# Fitting a nanobody to a JAB domain protein

Our target is a JAB domain-containing protein from Anaerolinea, possibly just one domain of it. The site is a helical face bearing aromatic side chains, together with a neighboring strand and loops. All the structures and changes in binding that follow are predicted by computation, not measured.

Here is the target: MRFPEDMVEQILNHMQGNLQEERCGLIGGVNGEAHLFLPITNILHSPTRFRMDASEQWQAFQTFEAQGLELMAIVHSHPNGPSVPSPTDLAEFAYPGVLYLIAAPTAEGWQLRGFWLDEGQIREEGLEISRNASS

And here is our starting binder, a nanobody: QVQLVESGGGLVQAGGSLRLSCAASGITLSTAFNGWYRQAPGKERELVAGITAGPGYTYYADSVKGRFTISRDNAKNTVYLQMNSLKPEDTAVYYCAAISLPGRVKKYWGQGTQVTVSS

In silico complex, binder last:
């Protein structure tokens, strides 16, 4: 799963925009390569839970359809850590075959980690961050 | 090969109730974003209610909140819209939609069912 470096910076900046709540978004992509990040409102406004605004999700899916994209990943922040999915994340995950990204602070700064969530199992996916050497 | 078939529309007096059904084949609704849209004469089609894949979190337009309820029966592969306290402004053609999320995002539509609310 490949992500442009500038997109990772956009995601982490968005996630740090309000440390009093989890923030979230959707990522569209093709062939395992991320193309579009769309931030989504967390309607719970909670530091420990998120629920994406359904109208914004629907609009994001229409944008992905119009651009020929897949729903590649769902991303949200854990502003107080840990940098892994919570039991609540496992219980509420609803999108089979979609990568689950957690943005969280670590000793080395904010980082983005990806996971596959399958029947209560968590398997980390190593993210490939592309530097866009041509840019 | 994907088919969405709406039923349950009709004529009803203001304050009345109707229940719309959308039976699906060729797609599994529990892994899709399901929605009901409506289109009144001279207006654009609008999302009225939605239900997410998996556990099924719901969305409602402000104009119907508290009056309409979307639900899904996974065993029957069917989505419902219970419409209570109907008003003349609810008069429209109601469309079932499903958004497939595995692979390329794709939206499927039913043929629509007419709902007419008389005063």
């Amino acid at each position: 799963m490949r992500f442009p470096e500038d997109m990772v910076e956009q995601i982490l900046n968005h996630m740090q925009g309000n440390l009093q709540e989890e923030r979230c978004g959707l990522i569209g992509g093709v062939n395992g390569e991320a193309h579009l990040f769309l931030p989504i409102t967390n309607i719970l406004h909670s530091p420990t839970r998120f629920r994406m605004d359904a109208s914004e999700q629907w609009q994001a899916f229409q944008t992905f359809e119009a651009q020929g994209l897949e729903l590649m990943a769902i991303v949200h922040s854990h502003p107080n850590g840990p940098s892994v999915p919570s039991p609540t994340d496992l219980a509420e995950f609803a999108y089979p075959g979609v990568l689950y990204l957690i943005a969280a602070p670590t000793a080395e700064g904010w980082q983005l980690r990806g996971f596959w969530l399958d029947e209560g199992q968590i398997r980390e996916e190593g993210l490939e961050i592309s530097r866009n050497a041509s840019s | 090969q994907v088919q969405l078939v709406e039923s349950g529309g009709g004529l009803v007096q203001a304050g009345g109730s109707l229940r719309l059904s959308c039976a699906a084949s060729g797609i599994t609704l529990s892994t899709a974003f399901n929605g009901w849209y409506r289109q009144a004469p001279g207006k654009e089609r609008e999302l009225v209610a939605g239900i997410t894949a998996g556990p099924g979190y719901t969305y409602y337009a402000d104009s119907v909140k508290g009056r309409f309820t979307i639900s899904r029966d996974n065993a029957k592969n069917t989505v419902y819209l219970q419409m209570n306290s109907l008003k003349p402004e609810d008069t429209a053609v109601y469309y079932c939609a499903a958004i497939s999320l595995p692979g390329r995002v794709k939206k499927y539509w039913g043929q629509g069912t007419q709902v007419t609310v008389s005063s």

Numbering runs sequentially along each chain, without an antibody scheme. At the outset, the binder's framework and its CDR1 and CDR3 loops gather around target Trp58 and Phe61, while CDR2 reaches toward target Arg51. We compare each mutant with the best design so far, which we call the reference.

## 1. Gly103Leu

We begin in CDR3 with Gly103Leu, where the glycine only brushes target Glu70 and Leu71. The swap is expected to hurt, so we drop it. Leucine merely grazes Glu70, binder Val105 loses its backbone hydrogen bond to target Leu69, and binder Tyr57 leaves target Glu92. The loop probably shifts and gains nothing in return.

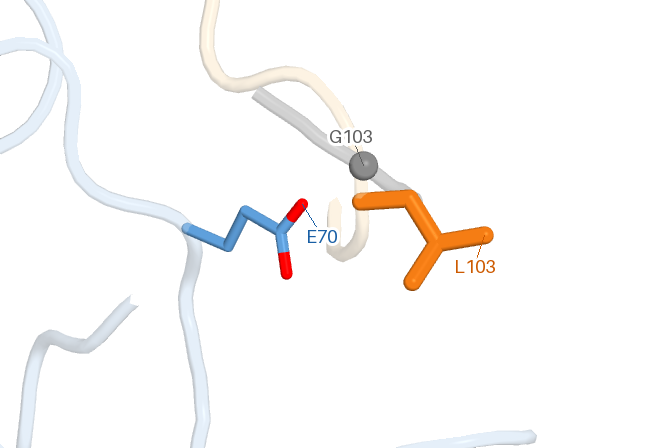
Gly103Leu beside target Glu70, with the old side chain gray, the new one orange and the target blue. Only one of the repeated predictions is pictured each time, with dashes for its possible hydrogen bonds; the text counts only contacts that most of the models share.

## 2. Lys107Val

Lys107Val replaces a CDR3 lysine that hydrogen-bonds to target Gln62 and has a backbone hydrogen bond with target Glu65. The calculation favors it, and it becomes the reference. Valine keeps the backbone bond and rests against both residues. A compact side chain may suit this helix surface because it has less flexibility to lose than lysine.

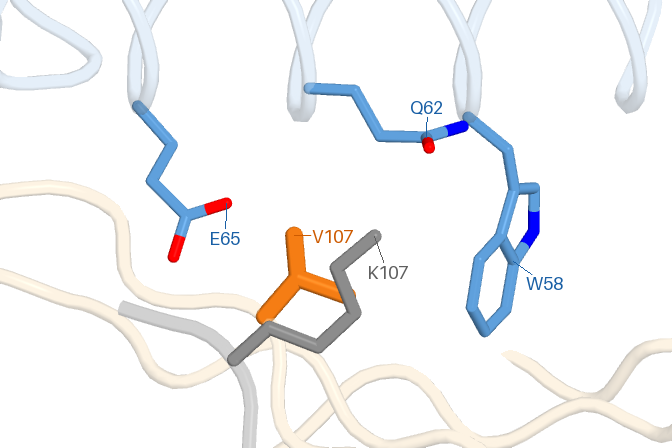
Lys107Val with target Trp58, Gln62 and Glu65.

## 3. Lys106Arg

Next door, Lys106Arg changes a lysine in faint contact with target Glu65. Predicted binding holds level, and the reference stands. Arginine carries the same charge and makes the same marginal contact.

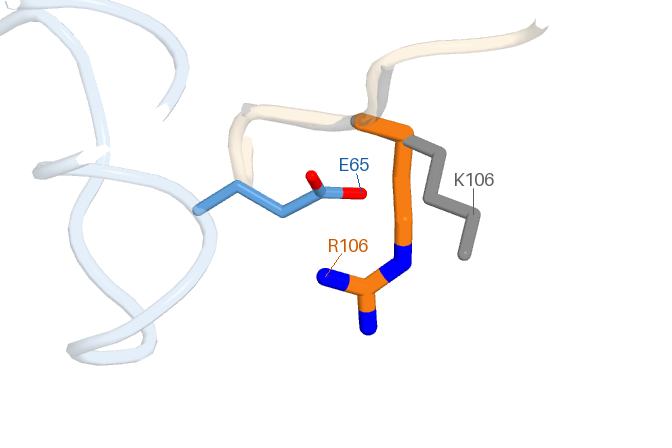
Lys106Arg beside target Glu65.

## 4. Ile99Tyr

Ile99Tyr alters a CDR3 residue lying against target Trp58 and Phe61. This mutant is disfavored by the calculation, so isoleucine stays. Tyrosine retains both contacts and even adds a hydrogen bond to target Gln62. The contacts alone don't explain the result, though the ring may be too bulky here.

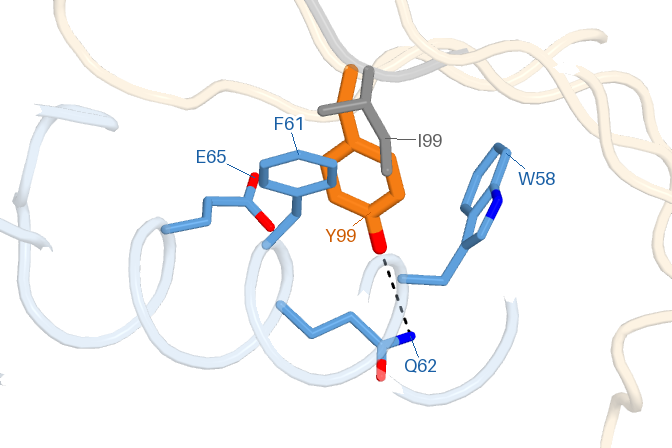
Ile99Tyr among target Trp58, Phe61, Gln62 and Glu65.

## 5. Asn34Lys, Leu101Tyr, Gly103Leu and Arg104Tyr

Now several swaps arrive together. Binder Leu101 sits against target Phe61 and Leu71, and binder Arg104 against target Gly68; the asparagine skims target Trp58, and the glycine target Glu70 and Leu71. The combination is expected to hurt badly and is discarded. No reliable bound arrangement emerges, so we cannot apportion the blame.

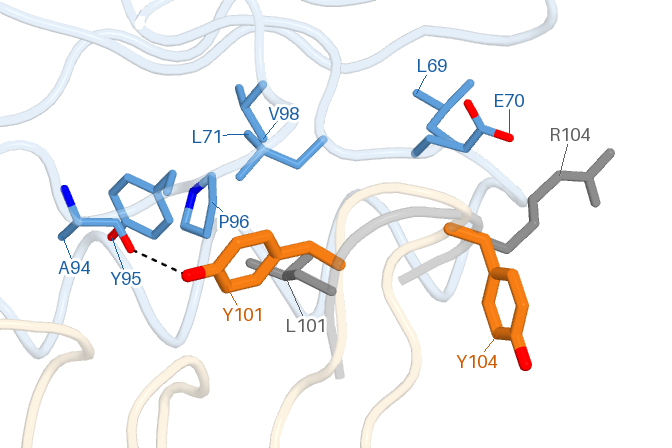
Leu101Tyr and Arg104Tyr near target Leu69, Glu70, Leu71, Tyr95 and Pro96.

## 6. Val107Leu

Val107Leu lengthens the side chain resting on target Gln62 and Glu65. The calculation shows no real preference, and we keep valine. Leucine preserves those contacts and the backbone bond while also reaching target Phe61. Either aliphatic residue seems to serve.

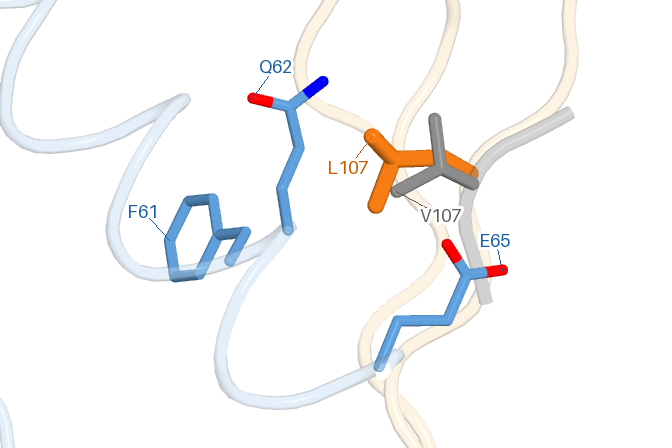
Val107Leu with target Phe61, Gln62 and Glu65.

## 7. Gly103Lys

Gly103Lys returns to the glycine just within reach of target Glu70 and Leu71. It is expected to make little difference, so the reference is unchanged. Lysine forms a salt bridge with Glu70, and binder Pro102 meets target Val98 and Leu71, bonding to the latter's backbone. But binder Val105 loses its backbone bond to target Leu69, so gains and losses plausibly cancel.

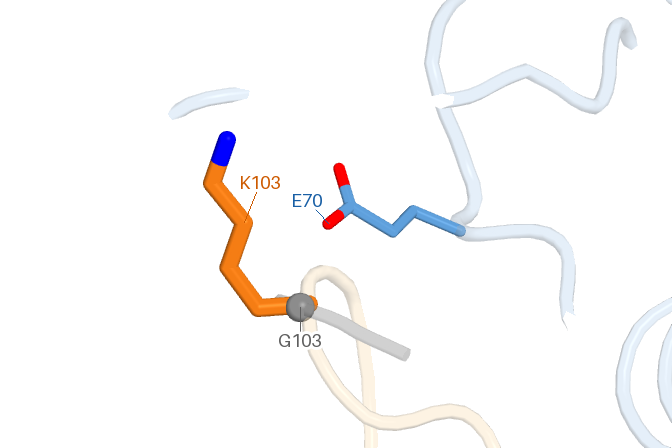
Gly103Lys beside target Glu70.

## 8. Phe33Leu, Ala53Lys, Tyr59Thr and Ile99Tyr

This mutant spans all three CDRs. Binder Phe33 and Ile99 both contact target Trp58 and Phe61, with Phe33 also meeting target Tyr95. Binder Tyr59 touches target Ala54, and binder Ala53 has no regular partner. The calculation disfavors the set, and we leave it behind. Those contacts all persist, and the new lysine only grazes target Ala94 and Pro96. Ile99Tyr, disfavored alone, may contribute.

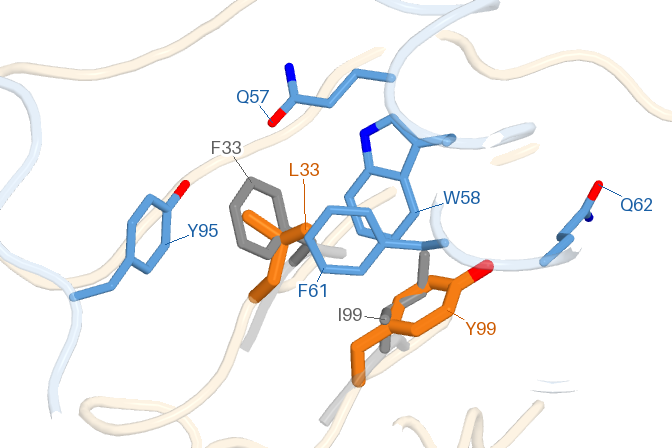
Phe33Leu and Ile99Tyr with target Gln57, Trp58, Phe61, Gln62 and Tyr95.

## 9. Gly35Asp, Ile99Val, Gly103His and Lys106Asn

Here the isoleucine on target Trp58 and Phe61 changes along with lighter contacts: binder Gly35 near target Trp58, binder Gly103 near target Glu70 and Leu71, and binder Lys106 near target Glu65. The mutant is strongly disfavored by the calculation and set aside. Its placement is too uncertain to read contacts from. A charge beside Trp58 could be costly, but that swap is not isolated here.

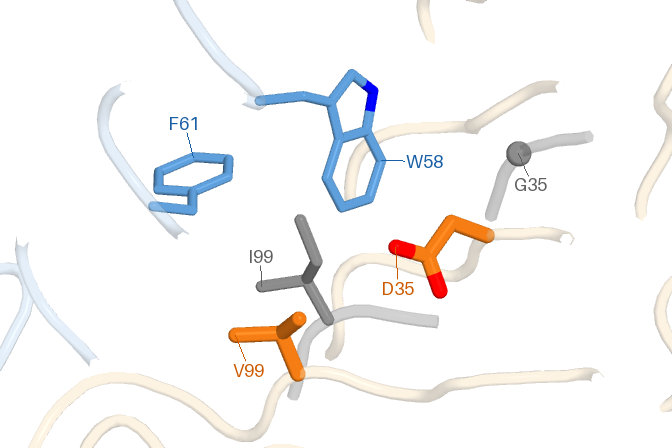
Ile99Val and Gly35Asp with target Trp58 and Phe61.

## 10. Gly103Pro

Gly103Pro puts a ring where glycine brushes target Glu70 and Leu71. This lone swap is expected to hurt severely, and glycine remains. The calculation cannot settle on a complex. Proline restricts the backbone and removes its amide hydrogen, so it probably prevents the shape CDR3 needs.

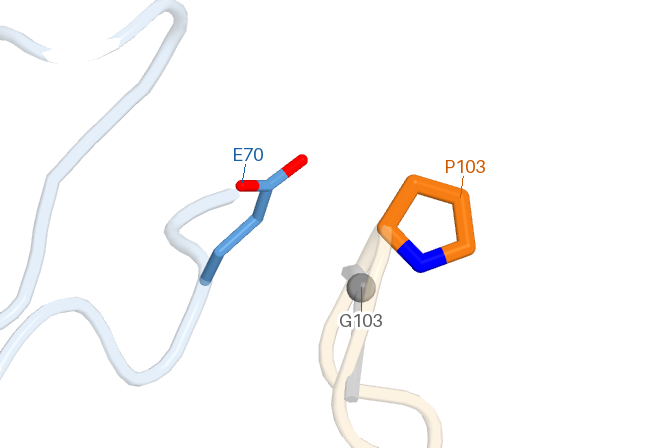
Gly103Pro beside target Glu70.

## 11. Phe33Asn

In CDR1, Phe33Asn replaces a ring nestled among target Trp58, Phe61 and Tyr95. The swap is expected to help, giving us a new reference. Asparagine lies against Tyr95 and hydrogen-bonds to it. Tyrosine offers a hydroxyl as well as a ring, so a small polar partner may suit this spot better than a purely hydrophobic one.

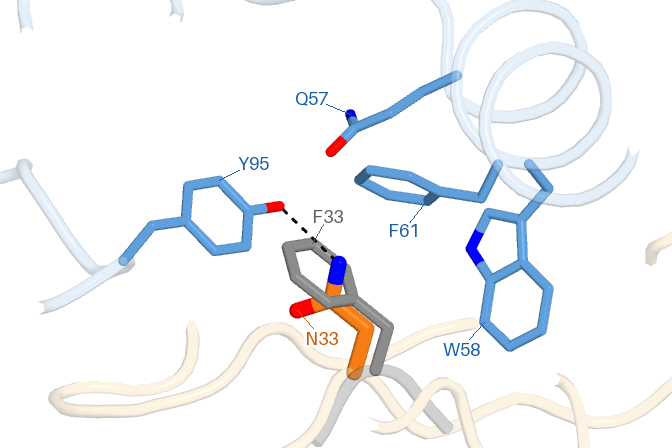
Phe33Asn among target Gln57, Trp58, Phe61 and Tyr95.

## 12. Lys106Arg

We meet Lys106Arg again, but in this reference the lysine forms a salt bridge with target Glu65. The prediction is essentially a tie, and lysine stays. Arginine makes only glancing contact with Glu65, and binder Val105 slips off target Leu71. That salt bridge apparently contributes little.

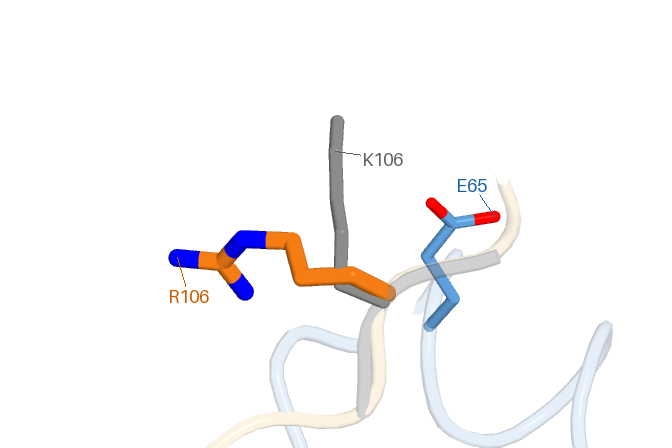
Lys106Arg with target Glu65.

## 13. Ile99Phe

Ile99Phe puts a plain aromatic ring where isoleucine meets target Trp58 and Phe61. The calculation disfavors it, so we move on without it. Phenylalanine additionally reaches target Gln62, and binder Asn33 gains contacts with target Gln57, Trp58 and Phe61. However, binder Leu47 loses target Ala54, and binder Ala97 loses target Trp58. As with tyrosine, the extra bulk may disturb the surrounding fit.

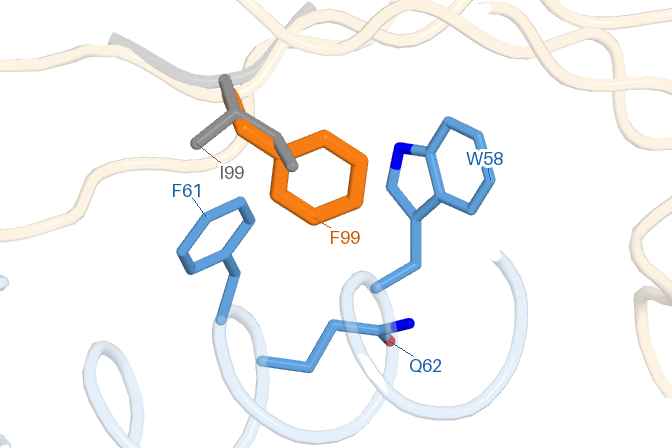
Ile99Phe with target Trp58, Phe61 and Gln62.

## 14. Gly35Leu, Pro55Arg, Ala97Asp and Ile99Phe

Before these swaps, binder Ala97 and Ile99 lean on target Trp58, with Ile99 also on target Phe61. Binder Gly35 and Pro55 lightly touch target Trp58 and Ala91, respectively. Together the swaps are expected to hurt greatly, and none is kept. We get no trustworthy complex, though crowding and charge around the tryptophan are reasonable suspects.

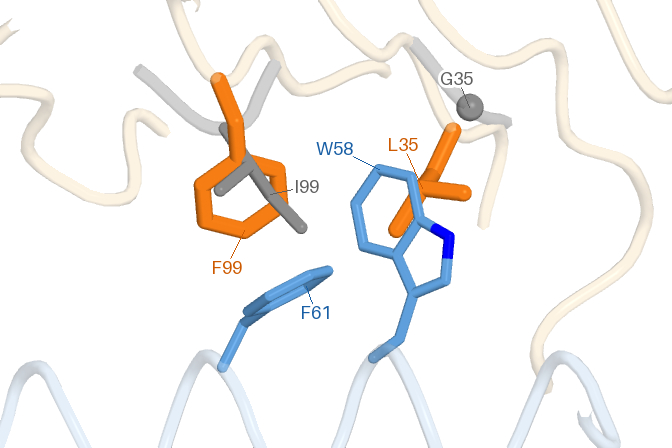
Ile99Phe and Gly35Leu, laid onto the reference's pose, with target Trp58 and Phe61.

## 15. Ser30Gly

Ser30Gly trims a CDR1 serine that has no consistent contact with the target. It comes out neutral in the calculation and is not adopted. Glycine finds no partner either, which likely explains the indifference.

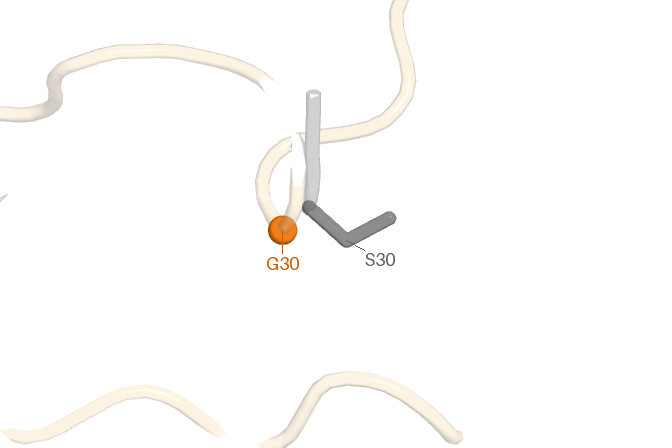
Ser30Gly, with no target residue close enough to draw.

## 16. Ser30Gly, Thr31Ile, Ala32Ser and Tyr57Phe

These swaps cover a CDR1 stretch without lasting target contacts, plus the CDR2 tyrosine against target Arg51. The calculation favors the mutant, and it becomes the reference. Binder Ile31 and Pro102 now meet target Pro96, while the phenylalanine stays on Arg51. Binder Asn33 gains a hydrogen bond to target Gln57, and binder Lys106 loses its salt bridge. Covering the target's nonpolar proline may be the benefit, but no single swap can take the credit.

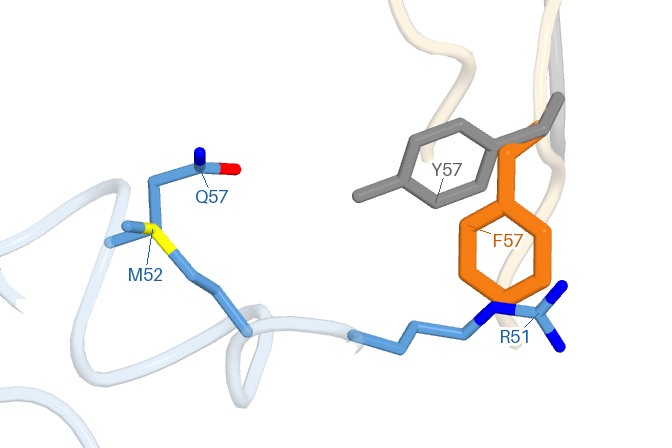
Tyr57Phe with target Arg51, Met52 and Gln57.

## What this target wants

That mutant is our best overall, predicted to be far better than the start, with a confidently modelled interface. It carries Ser30Gly, Thr31Ile, Ala32Ser, Phe33Asn, Tyr57Phe and Lys107Val.

Here is its sequence: QVQLVESGGGLVQAGGSLRLSCAASGITLGISNNGWYRQAPGKERELVAGITAGPGFTYYADSVKGRFTISRDNAKNTVYLQMNSLKPEDTAVYYCAAISLPGRVKVYWGQGTQVTVSS

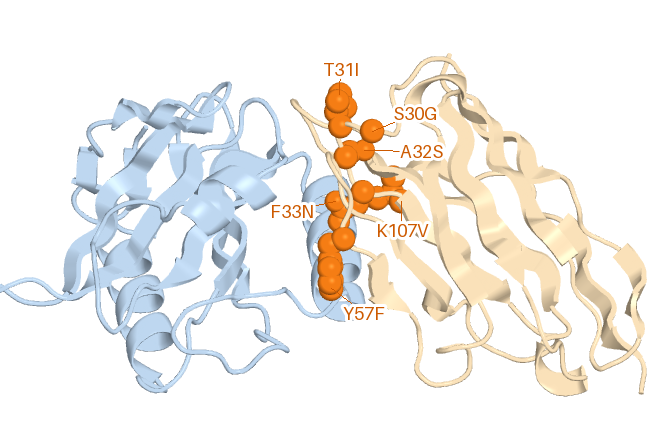
The final complex, target pale blue and binder pale orange, with side chains that differ from the start as orange spheres.

The predictions favor a snug, largely nonpolar cover for the target helix. Binder Tyr37, Leu47, Ala97 and Ile99 surround target Trp58. Binder Val105 lies on target Phe61 and Phe64 and pairs its backbone with target Leu69, while valine or leucine suits binder position 107, against target Gln62 and Glu65.

Beside the helix, they favor a small hydrogen-bonding residue at binder position 33, facing target Gln57 and Tyr95. Nonpolar binder residues at 31, 101 and 102 cover target Tyr95 and Pro96, and a ring at binder position 57 meets target Arg51.

They disfavor aromatic rings at binder position 99, leucine and especially proline at 103, and, less certainly, added bulk or charge around target Trp58. Salt bridges from binder positions 103 and 106 show no clear predicted benefit, so judge each new contact alongside whatever it displaces.